The target is a DUF2459 domain-containing protein from Methylococcaceae.

Target sequence: MLIRPIVFWMACFLCSGCGSSPSALYANGTEQMIIHVVDHGLHTGIVVDARTAAESISGLAFDLTEIGFIEFGWGDRAFYQAESFSLWLAIKALFFPTESVMHVAGLRHHPEHYFRRSDIERILLSKNQVVAMLGFINQSFVRDGQGDLINLGRGLYAYSRFYSATGSYHIFNNCNTWTMEAMSEADVATDSPLALTARGVMRRIRRHQKKLLSGQAEF

Starting nanobody, numbered sequentially along the chain: QVQLVESGGGLAKPGGSLRLSCVATGTITSDYTMGWYRQAPGKDRELVAEISHNGQTEYADSVKGRFTISRDDAKNAVYLQMSDLKSEDTAVYYCNIRVPRSFLPGFGRDDYWGQGTRVTVSS

Every structure and binding effect described here is predicted by computation, not measured.

What happens when the binder takes Q56V+R101L?

Prediction: The mutant comes out far behind the starting design. In the binder's CDR2, Q56 hydrogen-bonds to the backbone of target G106, R108 and A158, while R101 in CDR3 lies against target F79 and F85 and bonds to the S84 backbone. Neither new side chain can form hydrogen bonds, which may be why no reliable binding position emerges.

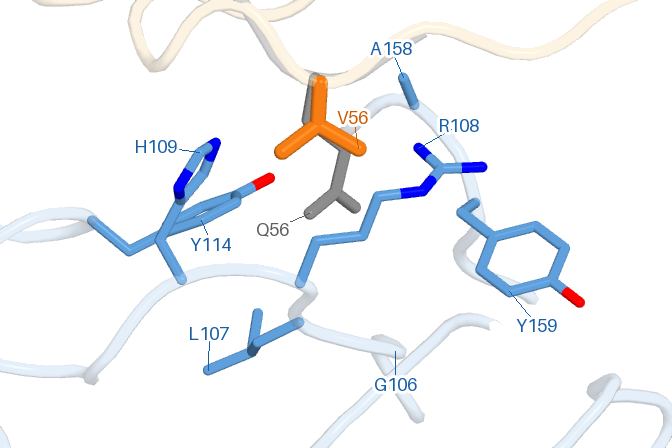
Q56V overlaid on the earlier pose near target G106, R108 and A158, with the old side chain gray, the new one orange and the target blue. Only one of the repeated predictions is pictured each time, with dashes for its possible hydrogen bonds; the text counts only contacts that most of the models share.

How does R101F+F107R fare?

Prediction: It is far inferior by the score. Binder F107, in CDR3, nestles among target H43, G73, W74, G75, Y80, H103, L156 and F162, a largely aromatic pocket that probably suits a charged group poorly. R107 touches only target F85, and F101 finds no lasting contact. The starting design remains the current lead.

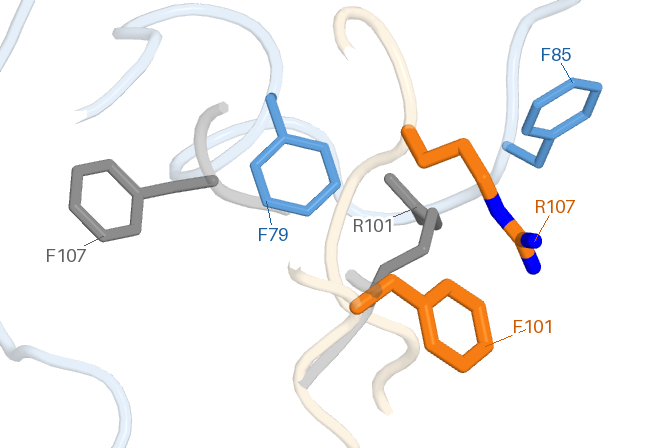
F107R and R101F beside target F79 and F85, with the old binder overlaid on the new pose.

What does S102L+F107N+G108F do in CDR3?

Prediction: This mutant falls behind and is dropped. Binder N107 hydrogen-bonds to target Y80 but no longer reaches W74, H103 or F162. Binder L102 now rests on target H40, and binder F108 on target F79, A82, S84 and F85, while binder R101 loses S84 and F85. The added packing may not repay the loss of the pocket's ring.

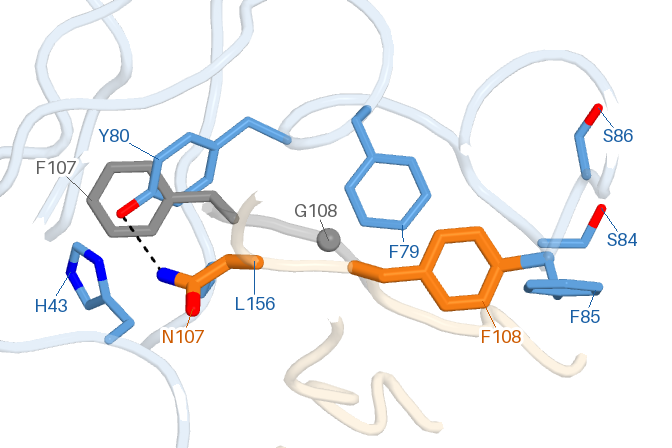
F107N and G108F among target H43, F79, Y80, F85 and L156.

How does S52P+R101G compare?

Prediction: It trails the current lead by a wide margin. Binder S52, in CDR2, hydrogen-bonds to the backbone of target A158; proline lacks its hydroxyl and constrains the loop. Glycine at 101 leaves no side chain to cover target F79 and F85. Either change could explain why the complex cannot be placed with confidence.

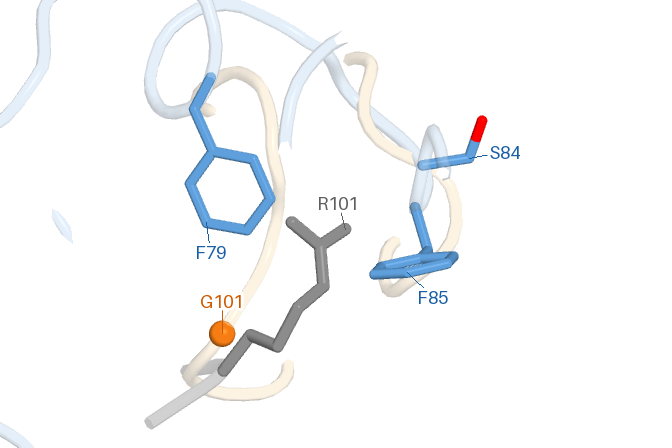
R101G overlaid on the earlier pose beside target F79, S84 and F85.

What about R101Y alone?

Prediction: By the score it is greatly inferior, so the current lead stays. Tyrosine might be expected to pack on target F79 and F85 in place of arginine, yet the mutant has no dependable pose. Position 101 is sensitive in this loop, though the contacts do not show why.

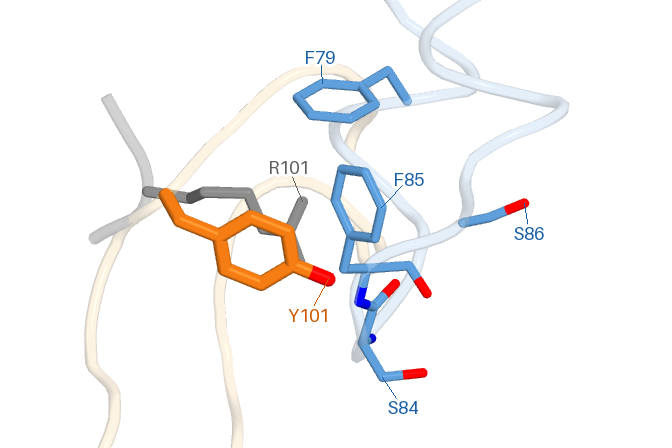
R101Y overlaid on the earlier pose near target F79, S84 and F85.

And G108F alone?

Prediction: It comes out level and is not kept. Where binder G108 only grazes the target, the ring packs on target F79 and F85, but binder R101 loses its bond to the S84 backbone. These effects may cancel, which suggests that S102L+F107N+G108F suffers mainly from its other edits.

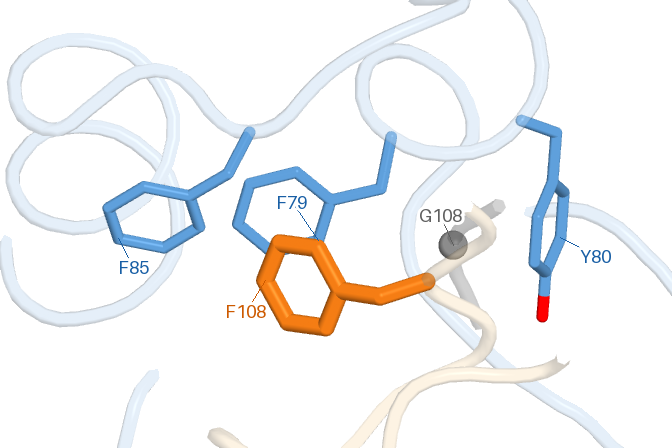
G108F next to target F79, Y80 and F85.

Where does T29N+Q56E land?

Prediction: Far behind, without a trustworthy pose, and it is discarded. Binder T29, in CDR1, has no persistent contact, so suspicion falls on Q56E, although it is not isolated. Glutamate keeps glutamine's shape but cannot donate hydrogen bonds to backbone carbonyls, a limitation it shares with valine.

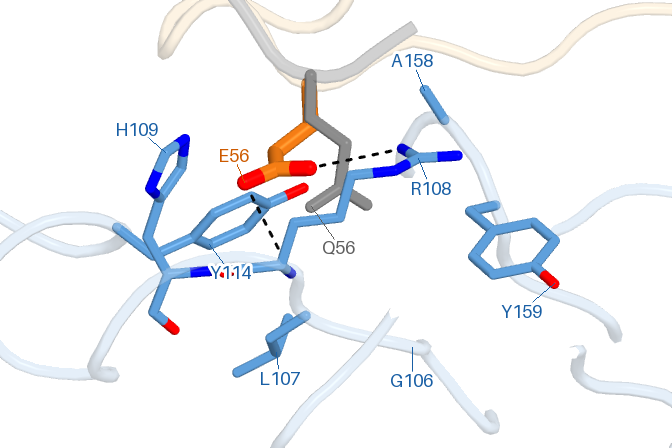
Q56E near target G106, R108, Y114 and A158.

What follows from R98W+L104V in CDR3?

Prediction: The mutant is much inferior by the score, leaving the current lead unchanged. Binder R98 bonds to the backbone of target G155 and lies on L156, while binder L104 packs on target F79 and A90. Tryptophan may be too bulky or valine too short; with the pose uncertain, the two cannot be told apart.

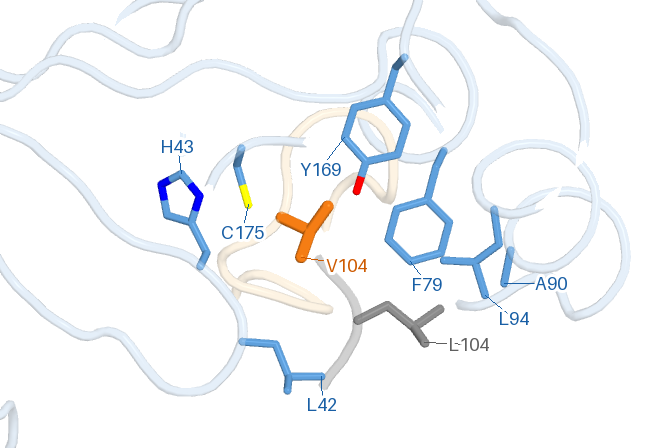
L104V overlaid on the earlier pose near target F79, A90 and L94.

What is the effect of S52D?

Prediction: It comes out ahead and becomes the current lead. Binder D52 retains serine's bond to the backbone of target A158, adds one to Y114, and packs on Y114, Y157 and A158. The slightly longer polar side chain seems to bridge these residues well enough to outweigh the loss of packing by binder R98 and P100 on target L156.

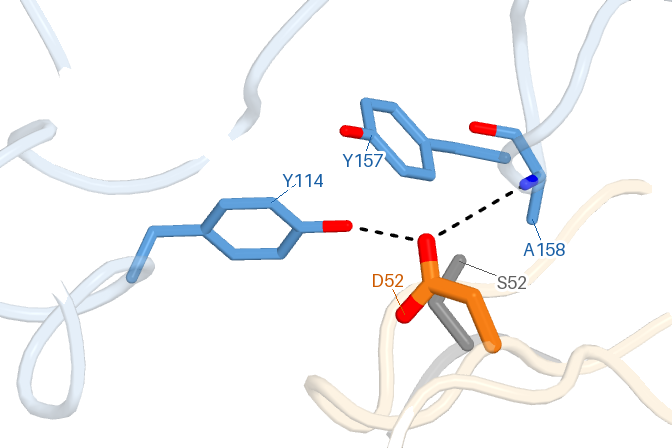
S52D among target Y114, Y157 and A158.

How does the current lead respond to T33M+Q56V+P105V?

Prediction: It drops far behind, and the edits are set aside. Binder M33, in CDR1, trades a bond to the target L156 backbone for packing on Y157 and A158. Binder V56 keeps only its packing on target R108, and V105, in CDR3, gains target F79, A90, A93 and L94. The binder shifts, and its D52 and E58 lose bonds to the backbone of target A158 and Y159. Nonpolar contact appears a poor substitute for this polar network.

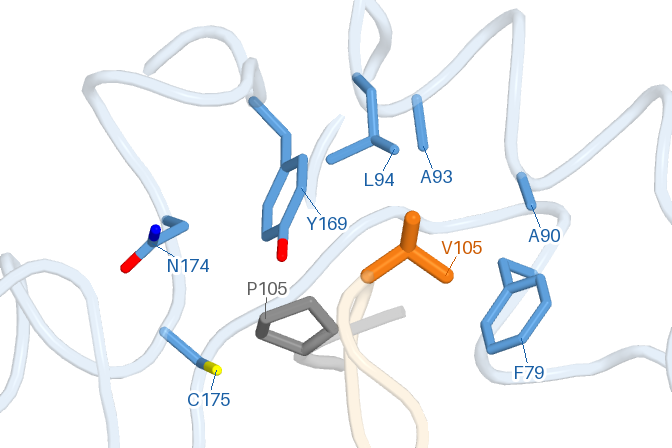
P105V near target F79, A90, A93, L94 and Y169.

What does S102V do?

Prediction: The score is essentially unchanged, and serine stays. Binder S102 just brushes target L42, and valine likewise only skims L42 and H43, probably too lightly to matter.

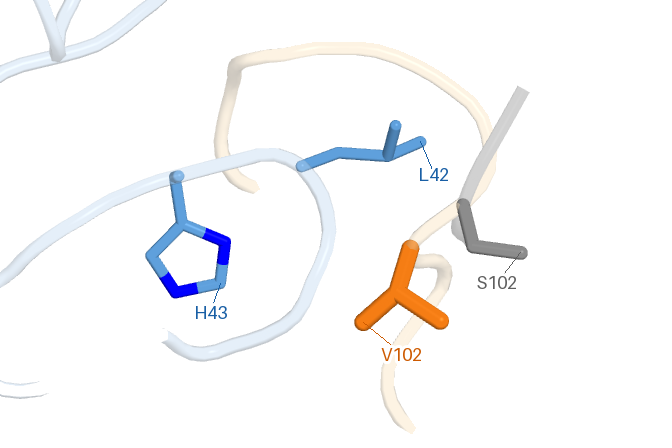
S102V beside target L42 and H43.

How does P100I+R101F+D110N perform in CDR3?

Prediction: This mutant is superior by the score and takes over as the current lead. Binder I100 packs on target L156 and Y157, where proline had no stable contact. Binder F101 gives up the bond to target S84 but covers both F79 and F85, and binder N110 rests on target S84 and bonds to the F85 backbone. No edit can be credited alone. Since R101F also appears in a losing mutant, and R101Y fails by itself, a ring here may depend on the surrounding loop.

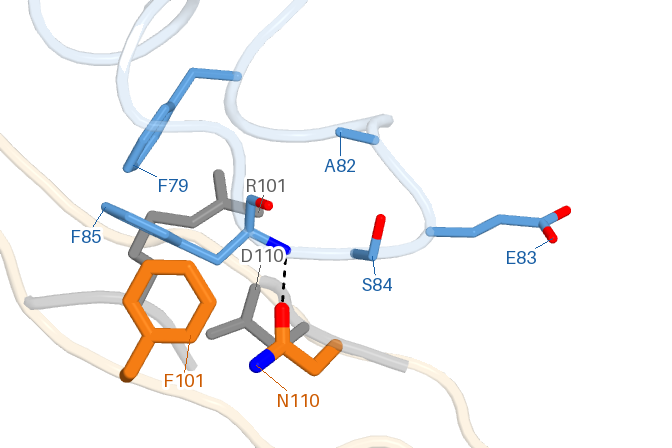
R101F and D110N near target F79, E83, S84 and F85.

What comes of P105G+D111T, also in CDR3?

Prediction: The pair comes out ahead and is carried forward. Binder G105 gives up proline's packing on target L94, Y169 and N174, keeps the Y169 hydrogen bond, and forms backbone-to-backbone bonds with L42 and C175. Its flexibility and lack of a side chain plausibly let the loop settle closer, and binder L104 now engages target Y169 and I171. T111 loses a backbone bond to target E83 but removes a negative charge near that glutamate, so either edit may contribute.

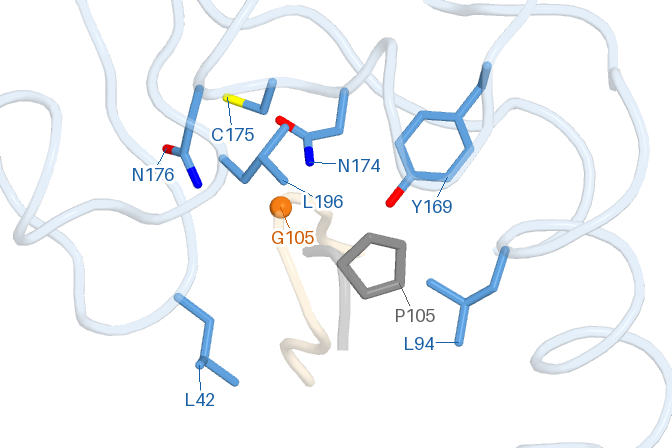
P105G near target L42, Y169, N174 and C175.

Where does D31N+D52I stand?

Prediction: It is heavily inferior by the score, and the current lead holds. Neutral asparagine cannot maintain the salt bridge from binder D31, in CDR1, to target R117. Isoleucine cannot reproduce the hydrogen bonds from binder D52 to target Y114 and A158. Either loss could account for the absence of a credible pose.

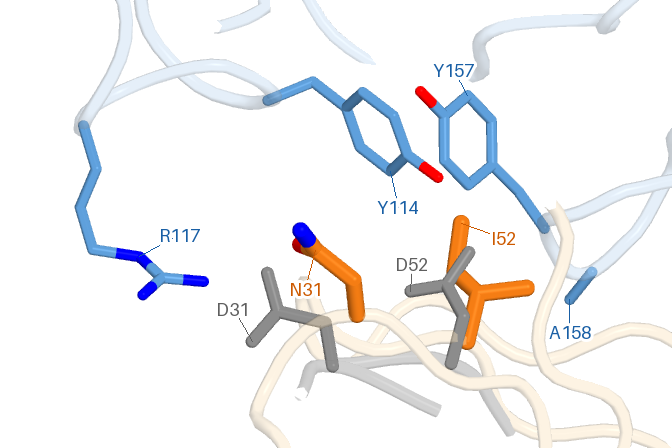
D52I and D31N overlaid on the earlier pose near target Y114, R117, Y157 and A158.

What happens with S102G+G106D in CDR3?

Prediction: The mutant lands well behind, a large loss, and is not kept. In the current lead, binder S102 packs on target L42 and bonds to H43, and binder G106 sits lightly against target L42, H43, Y169 and C175. Neither replacement holds a contact, and binder L104 and R109 lose their packing on target I171 and L156. A missing hydroxyl, a charge in a tight turn, or both may dislodge the loop.

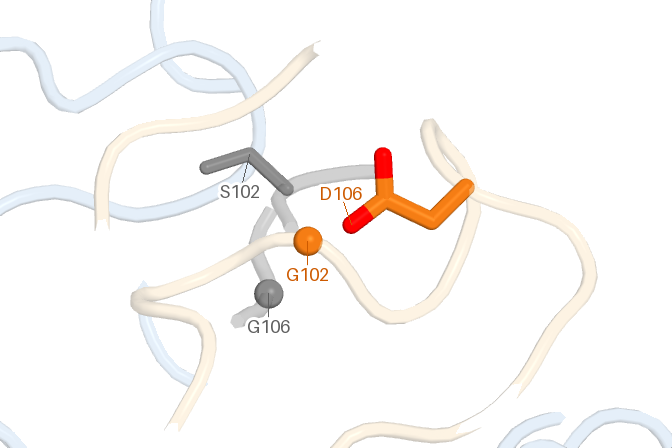
G106D and S102G with the old binder overlaid on the new pose, and no target residue near enough to draw.

The best design overall carries S52D+P100I+R101F+P105G+D110N+D111T. It comes out far ahead of the start in the prediction, with a confidently modelled interface.

Final sequence: QVQLVESGGGLAKPGGSLRLSCVATGTITSDYTMGWYRQAPGKDRELVAEIDHNGQTEYADSVKGRFTISRDDAKNAVYLQMSDLKSEDTAVYYCNIRVIFSFLGGFGRNTYWGQGTRVTVSS

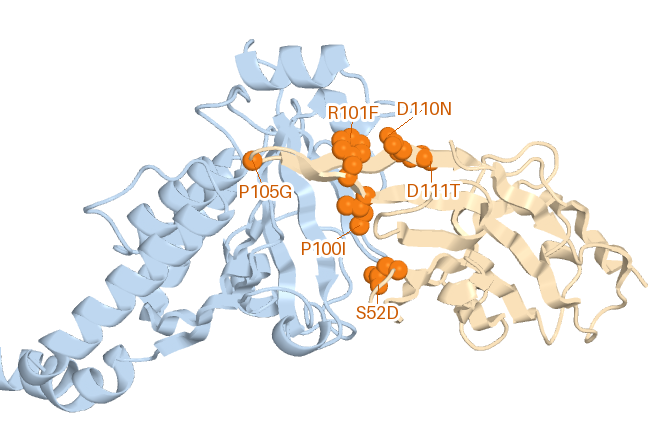
The whole final complex, with the target pale blue, the binder pale orange and the side chains that differ from the start as orange spheres.

Against this target, the predictions favor a polar CDR2 and a closely fitting, largely hydrophobic CDR3. In the binder's CDR2, they favor aspartate at 52 for target Y114 and A158, and glutamine at 56 for the backbone of target G106, R108 and A158. Around these, binder D31 pairs with target R117, E58 with R154 and R161, and K64 with E66.

In the binder's CDR3, they favor phenylalanine at 107 for the pocket around target W74 and F162. They also favor, as a group, isoleucine at 100 on target L156 and Y157, phenylalanine at 101 on F79 and F85, and asparagine at 110 on the F85 backbone. Glycine at 105, together with threonine at 111, suits the approach to target L42 and C175, with binder S102 and G106 retained.

The predictions disfavor nonpolar residues at binder 52, valine or glutamate at 56, polar or charged replacements at 107, and aspartate at 106, though each was seen only alongside other edits. Tyrosine at 101 fares badly on its own, and extra bulk at 108 brings no predicted gain.